The target, a putative quinol monooxygenase from Actinomycetes: MSLLQCRSVVAVKAGQWEAAKEVASEQVRDANQRPGTLVYEIYVDEPAHRLVQMAVYRDAEGWLSHSRSNPHAARYMTMVDLVSLEVHGDATPELKEILAGFGAAVILPSVSVTD

The starting binder, a nanobody: EVQLQASGGGLVQAGGSLRLSCAASGRTDSIYATAWFRQAPGKEREFVTAIRSYDGKTSYTDSVKGRFTISRDNAKNTVYLEMNSLKPEDTAVYYCATSFFFGPFVSDKEKDYNYWGQGTQVTVSS

Backbone model:
Amino acid sequence: MSLLQCRSVVAVKAGQWEAAKEVASEQVRDANQRPGTLVYEIYVDEPAHRLVQMAVYRDAEGWLSHSRSNPHAARYMTMVDLVSLEVHGDATPELKEILAGFGAAVILPSVSVTD
Amino acid sequence: EVQLQASGGGLVQAGGSLRLSCAASGRTDSIYATAWFRQAPGKEREFVTAIRSYDGKTSYTDSVKGRFTISRDNAKNTVYLEMNSLKPEDTAVYYCATSFFFGPFVSDKEKDYNYWGQGTQVTVSS
């Protein structure tokens, strides 16, 4: 079973920096309690006013479960612009369709572990 | 927690108009999208329209395009469905629902909606 690893960068809109960091902190707290979310961290690039999310999900269903249960997404999306989204691992057709809708997402499969 | 109150249903003649309201209370800052679904007697519940909270992007099922308009009043935490040129086929119980589901498009799938209001009956007579 291949883990799904995600990295995103968002640019925080003018006037929203402190509020966006607060929402990001709430997201980290909530995400680490979800069973299908194995790692969820958000790093602060203070000079650039950017937030870098790094997450590991058990599989594509873990990502979908996170998306369906994240109460902070609506508010967060008003504060930020997506700069990049990279997703690595074996995505399901449903997840690939969703990620393609974000435009600039990169989806790379796992290397095969065979002899 | 989000509570939803749907209202505005009633009896109207074909060709008439109605405006439905979906008032949200509780943790309304969690709402990513609000949708209307409908269920006619003996049929499965079907998607009608939805609006995304942060940018107002909308989606409509084909049978209502050009006749129905969804809108949101941010100050009142209320979503409206203006229904014009009503047909007997529009007769149904109309449900509003809200979603946390983060995605690039407004979802038309019931499973993506977390909280549901009670229905409001719309009856269109011929």
């Amino acid at each position: 079973m291949s883990l799904l690893q995600c990295r995103s960068v968002v640019a925080v809109k003018a006037g929203q920096w402190e509020a966006a960091k607060e929402v990001a902190s709430e997201q980290v707290r909530d995400a680490n309690q979800r069973p299908g979310t194995l790692v969820y961290e958000i790093y602060v690039d203070e000079p650039a006013h950017r937030l870098v999310q790094m997450a590991v999900y058990r599989d594509a269903e873990g990502w979908l479960s996170h998306s369906r249960s994240n109460p902070h997404a609506a508010r967060y999306m008003t504060m930020v612009d997506l700069v990049s989204l990279e997703v690595h691992g074996d995505a399901t057709p449903e997840l690939k369709e969703i990620l393609a809708g974000f435009g600039a997402a990169v989806i790379l499969p796992s290397v095969s572990v065979t002899d | 927690e989000v509570q939803l109150q749907a209202s505005g249903g009633g009896l109207v003649q074909a060709g008439g108009s109605l405006r439905l309201s979906c008032a949200a209370s509780g943790r309304t800052d969690s709402i990513y999208a609000t949708a209307w679904f409908r269920q006619a007697p003996g049929k499965e519940r079907e998607f009608v329209t939805a609006i995304r909270s942060y940018d107002g992007k909308t989606s409509y099922t084909d049978s209502v395009k050009g006749r129905f308009t969804i809108s949101r009043d941010n100050a009142k935490n209320t979503v409206y469905l203006e229904m014009n040129s009503l047909k007997p086929e529009d007769t149904a119980v109309y449900y509003c629902a809200t979603s946390f589901f983060f995605g690039p498009f407004v979802s038309d799938k019931e499973k993506d909606y977390n909280y549901w209001g009670q229905g409001t009956q719309v009856t269109v007579s011929s």

The site comprised helical target residues between W63 and T78, interrupted by a loop at N70 and P71, and a helical patch from E94 to F102. The binder's CDR3 supplied most starting contacts, combining hydrophobic packing with salt bridges to target R68 and E94. Numbering is sequential along each chain, not by an antibody scheme. All structures and binding effects here were computed rather than measured.

## Mutant 1: I31V and F101L

Predicted affinity for the I31V/F101L variant fell below that of the parent (the best design so far). Binder I31, in CDR1, had only grazed target A74, while F101, in CDR3, had rested against target S67 and R68. The mutant could not be placed reliably, and neither change could be blamed alone.

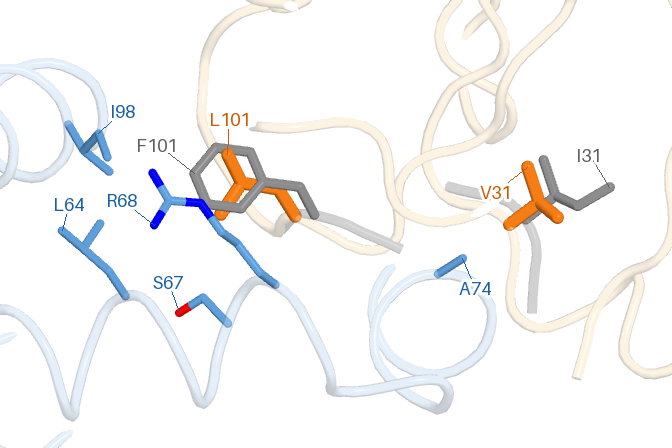
F101L and I31V with target S67, R68 and A74, showing old side chains in gray, new ones in orange and target residues in blue. These views use one predicted model apiece and draw its polar contacts as dashes; the text counts only contacts that most of the models share.

## Mutant 2: P104Y

With P104Y on the binder, predicted binding was down against the parent. This CDR3 proline had nestled against target I98, G101 and F102. No dependable model of the new complex emerged, but tyrosine may have been too bulky there, or lacked proline's restraint on the loop.

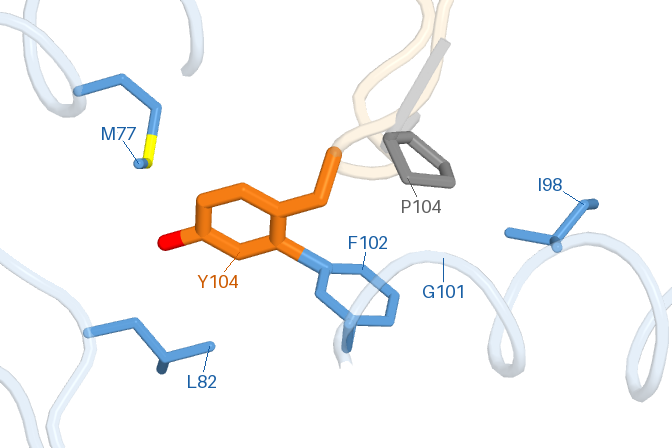
P104Y with target I98, G101 and F102.

## Mutant 3: R27Y and N114W

In mutant R27Y/N114W, modelled target binding was diminished. Binder R27, in CDR1, had brushed target P71 and H72, and N114, in CDR3, had hydrogen-bonded to the backbone of target R68. Losing that bond was one possible cause, although the changes came together and the new contacts were uncertain.

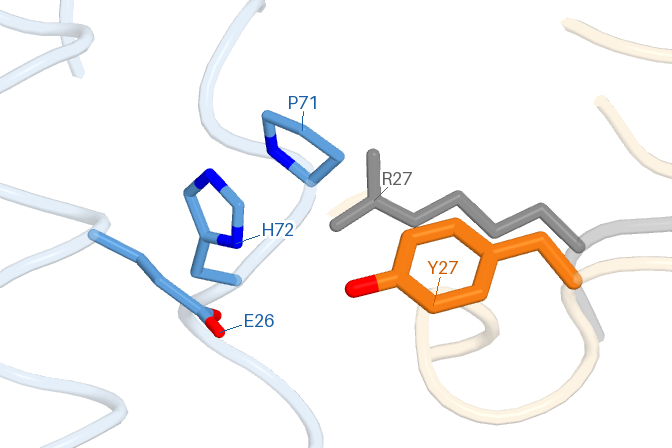
R27Y with target E26, P71 and H72.

## Mutant 4: F101E and D112E

Predicted affinity for the F101E/D112E variant dropped sharply. The first change put a charge where the binder's ring had met target S67 and R68; the second lengthened the CDR3 side chain that had formed a salt bridge with R68. Either could have hurt, and no reliable structure distinguished them.

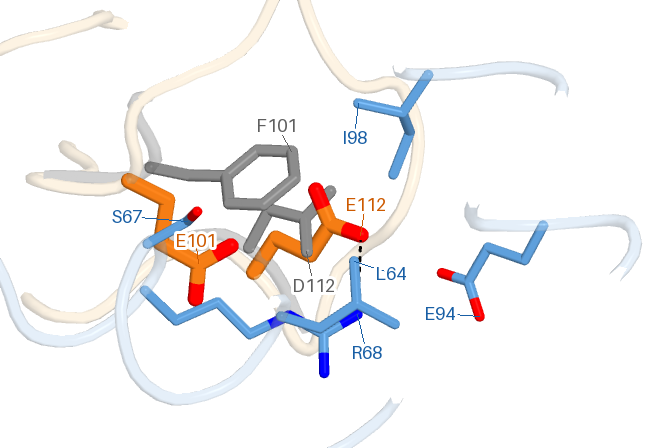
F101E and D112E with target S67, R68 and E94.

## Mutant 5: I31L and Y32D

With I31L and Y32D in CDR1, computed binding was far below the parent's. Binder Y32 had leaned on target A74, which I31 scarcely reached. The mutant's placement was uncertain, but a charged aspartate would plausibly be a poor partner for alanine's methyl group.

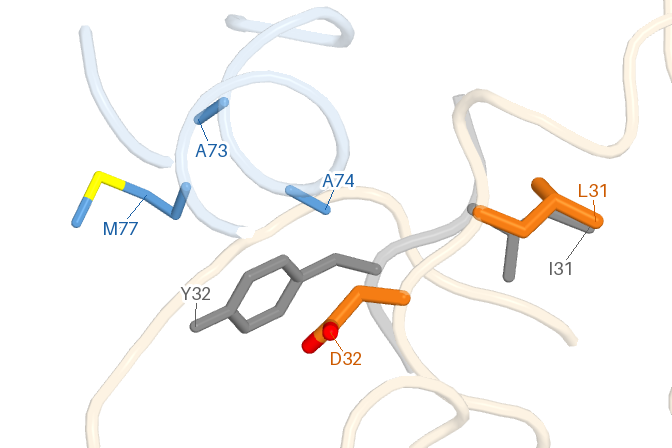
Y32D and I31L with target A73, A74 and M77.

## Mutant 6: G103L

In mutant G103L, predicted target binding was enhanced. The CDR3 glycine had hardly reached target F102, whereas leucine settled against target I98. The added hydrophobic contact apparently outweighed the loss of a backbone hydrogen bond between binder F102 and target S67. This mutant became the parent.

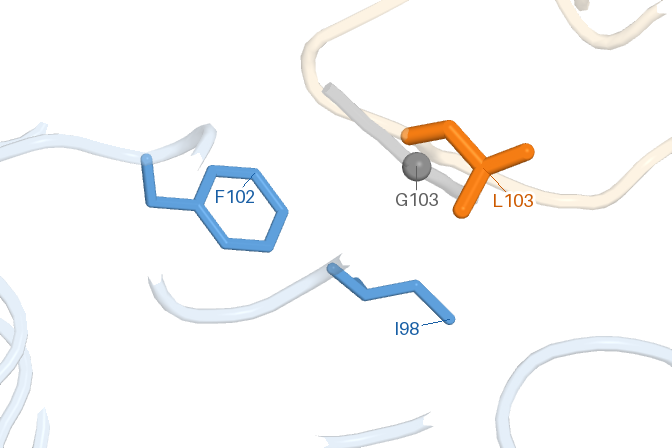
G103L with target I98 and F102.

## Mutant 7: Y54L and F100I

Predicted affinity for the Y54L/F100I variant went up. In CDR2, L54 sat against target T78, which the parent's tyrosine had only skimmed. In CDR3, I100 kept the contacts with target N70 and P71 and added R68 and S69. Either aliphatic side chain may have fitted better than the ring it replaced, and both were carried forward.

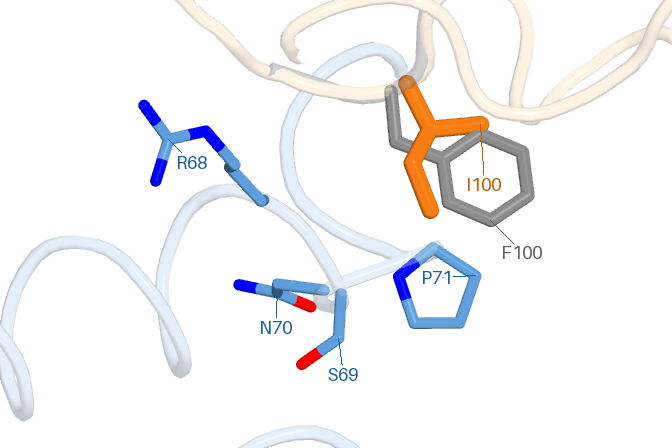
F100I with target R68, S69, N70 and P71.

## Mutant 8: Y32F and I100V

With Y32F and I100V on the binder, modelled binding was up against the parent, and both changes were kept. Binder F32 grazed target A74 just as tyrosine had, while the shorter V100 retained target S69, N70 and P71 but gave up R68. These contacts did not explain the gain.

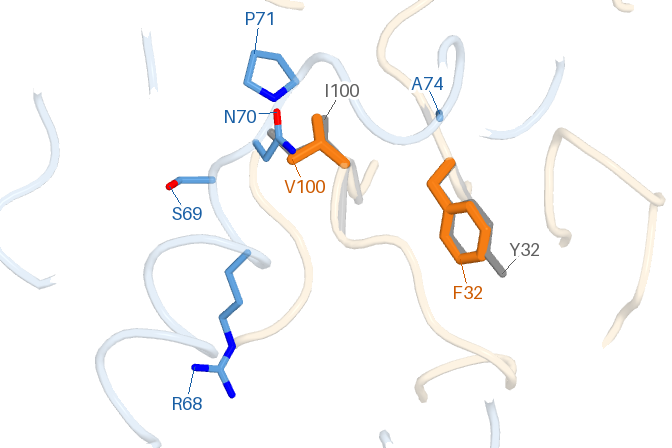
I100V and Y32F with target R68 to P71 and A74.

## Mutant 9: F101S

In mutant F101S, predicted target binding was greatly diminished. The binder's phenylalanine had spanned target W63, S67 and R68; serine reached only R68. Binder F32 gained packing against target A74, and binder F102 a backbone hydrogen bond to target S67, but these seemingly could not replace the ring's broad nonpolar surface.

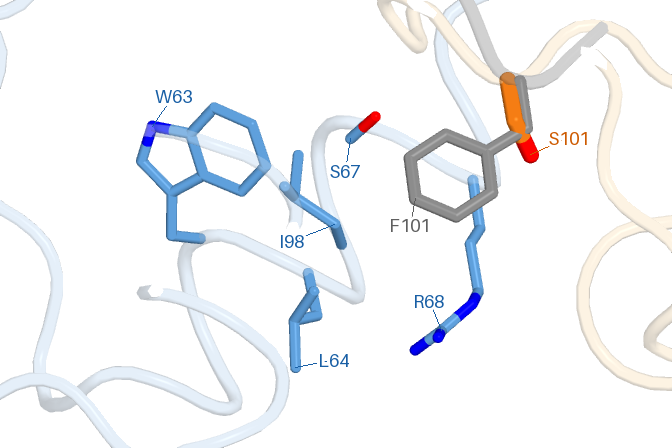
F101S with target W63, S67 and R68.

## Mutant 10: P104F

Predicted affinity for the P104F variant fell steeply. Proline had still been seated against target I98, G101 and F102, and the mutant gave no trustworthy arrangement. Together with P104Y, this suggested that the trouble lay in adding a large ring or losing proline, rather than in tyrosine's hydroxyl.

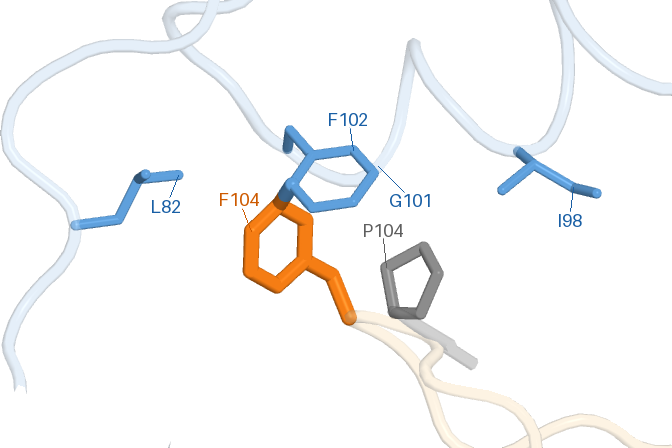
P104F with target L82, I98, G101 and F102.

## Mutant 11: L103S

With L103S on the binder, computed binding was weaker than the parent's. Leucine's contact with target I98 gave way to a glancing touch on target F102. Serine was probably too short and polar to cover this hydrophobic patch.

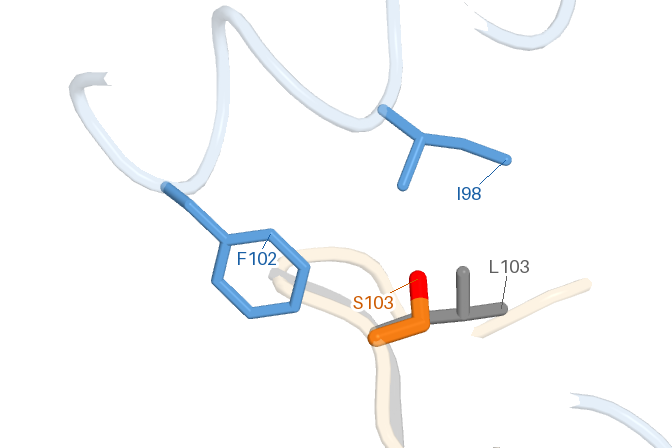
L103S with target I98 and F102.

## Mutant 12: F101W and P104M

In mutant F101W/P104M, modelled target binding was much reduced. Binder F101 had lain against target W63, S67 and R68, and P104 against target I98, G101 and F102. The new contacts could not be established, so tryptophan's bulk and methionine's flexibility both remained possible causes.

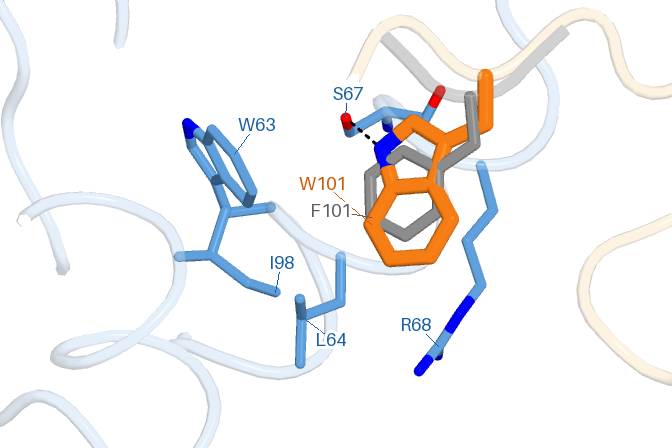
F101W with target W63, S67 and R68.

## Mutant 13: D29L and V100H

Predicted affinity for the D29L/V100H variant went down markedly. Binder D29, in CDR1, had made only faint contact with target A74 and R75, while V100 had fitted against target S69, N70 and P71. The more polar histidine may have suited that bend poorly, but the complex was uncertain and D29L could have contributed.

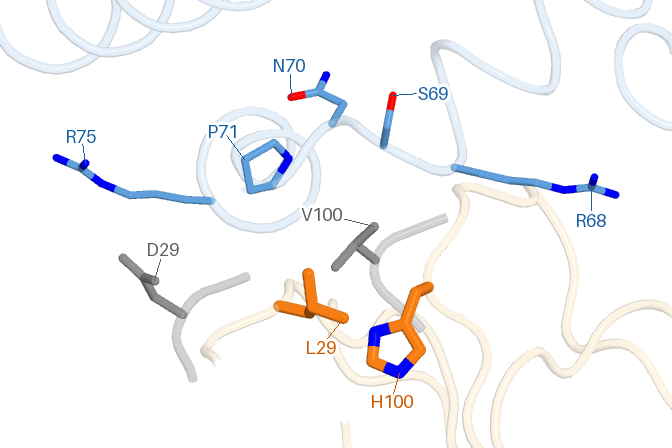
V100H and D29L with target R68 to P71 and R75.

## Mutant 14: L103G

With L103G restoring the original glycine, predicted binding was far below the parent's. Binder position 103 lost target I98 and merely brushed target F102, while binder F105 shifted from target I98 to G101. Leucine thus appeared both to cover I98 and to help hold a neighbour there.

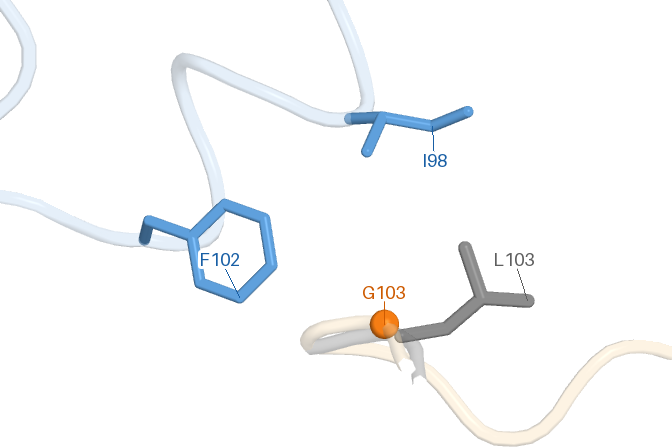
L103G with target I98 and F102.

## Mutant 15: L54N

In mutant L54N, predicted target binding was roughly preserved. Leucine had rested on target T78, whereas asparagine found no lasting partner. That contact therefore seemed to matter little, hinting that F100I had driven the gain in mutant 7. The parent kept L54.

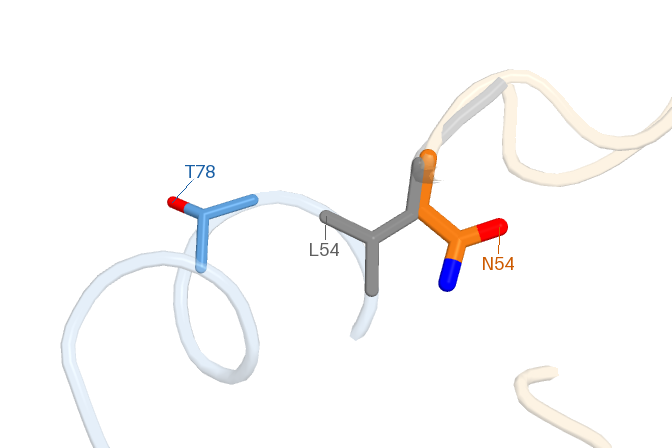
L54N with target T78.

## Mutant 16: F32W and D112Y

Predicted affinity for the F32W/D112Y variant went down. Binder W32 met target A74 more fully than phenylalanine had. Y112 lay against target R68 and E94, replacing aspartate's like-charge approach to E94 with a hydrogen bond, and binder F101 gained target L64 and I98. However, target R68 lost both its salt bridge with D112 and its packing with binder K111. Those losses may have outweighed the new contacts, though F32W could have shared the blame.

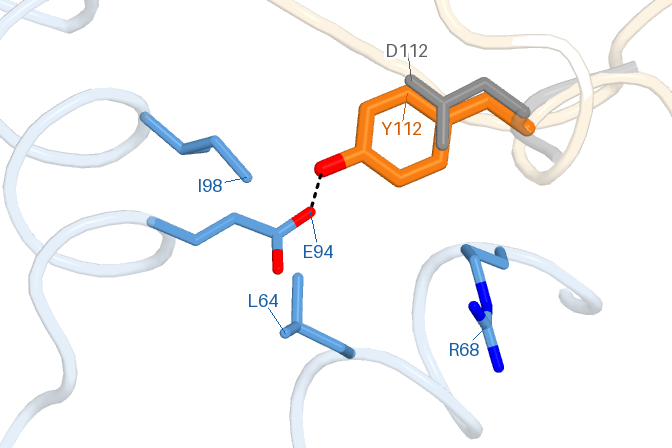
D112Y with target L64, R68, E94 and I98.

## The final design

The best design was mutant 8, carrying Y32F, Y54L, F100V and G103L. It was predicted to bind far better than the start, and its interface was modelled with confidence.

Final sequence: EVQLQASGGGLVQAGGSLRLSCAASGRTDSIFATAWFRQAPGKEREFVTAIRSLDGKTSYTDSVKGRFTISRDNAKNTVYLEMNSLKPEDTAVYYCATSVFFLPFVSDKEKDYNYWGQGTQVTVSS

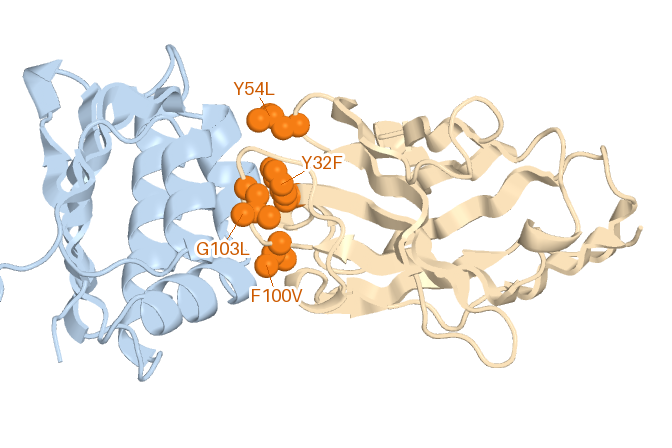
The whole final complex, with the target pale blue, the binder pale orange and side chains that differ from the start as orange spheres.

The predictions favored a hydrophobic CDR3 with closely matched side-chain sizes. That meant a small branched residue at binder position 100 against target S69 to P71, phenylalanine at 101 across target W63, S67 and R68, leucine at 103 on target I98, and proline at 104 against target I98, G101 and F102. Binder F102 and F105 extended this surface but were never varied.

Beside this core, the favored design kept salt bridges from binder D112 to target R68 and from binder K111 to target E94, plus the hydrogen bond from binder N114 to the R68 backbone, although none was tested alone. Binder position 54 tolerated either leucine or asparagine. The predictions argued most clearly against serine at 101, serine or glycine at 103, and aromatic rings at 104, and more tentatively against acidic residues at 32 or 101 and giving up the salt bridge at 112.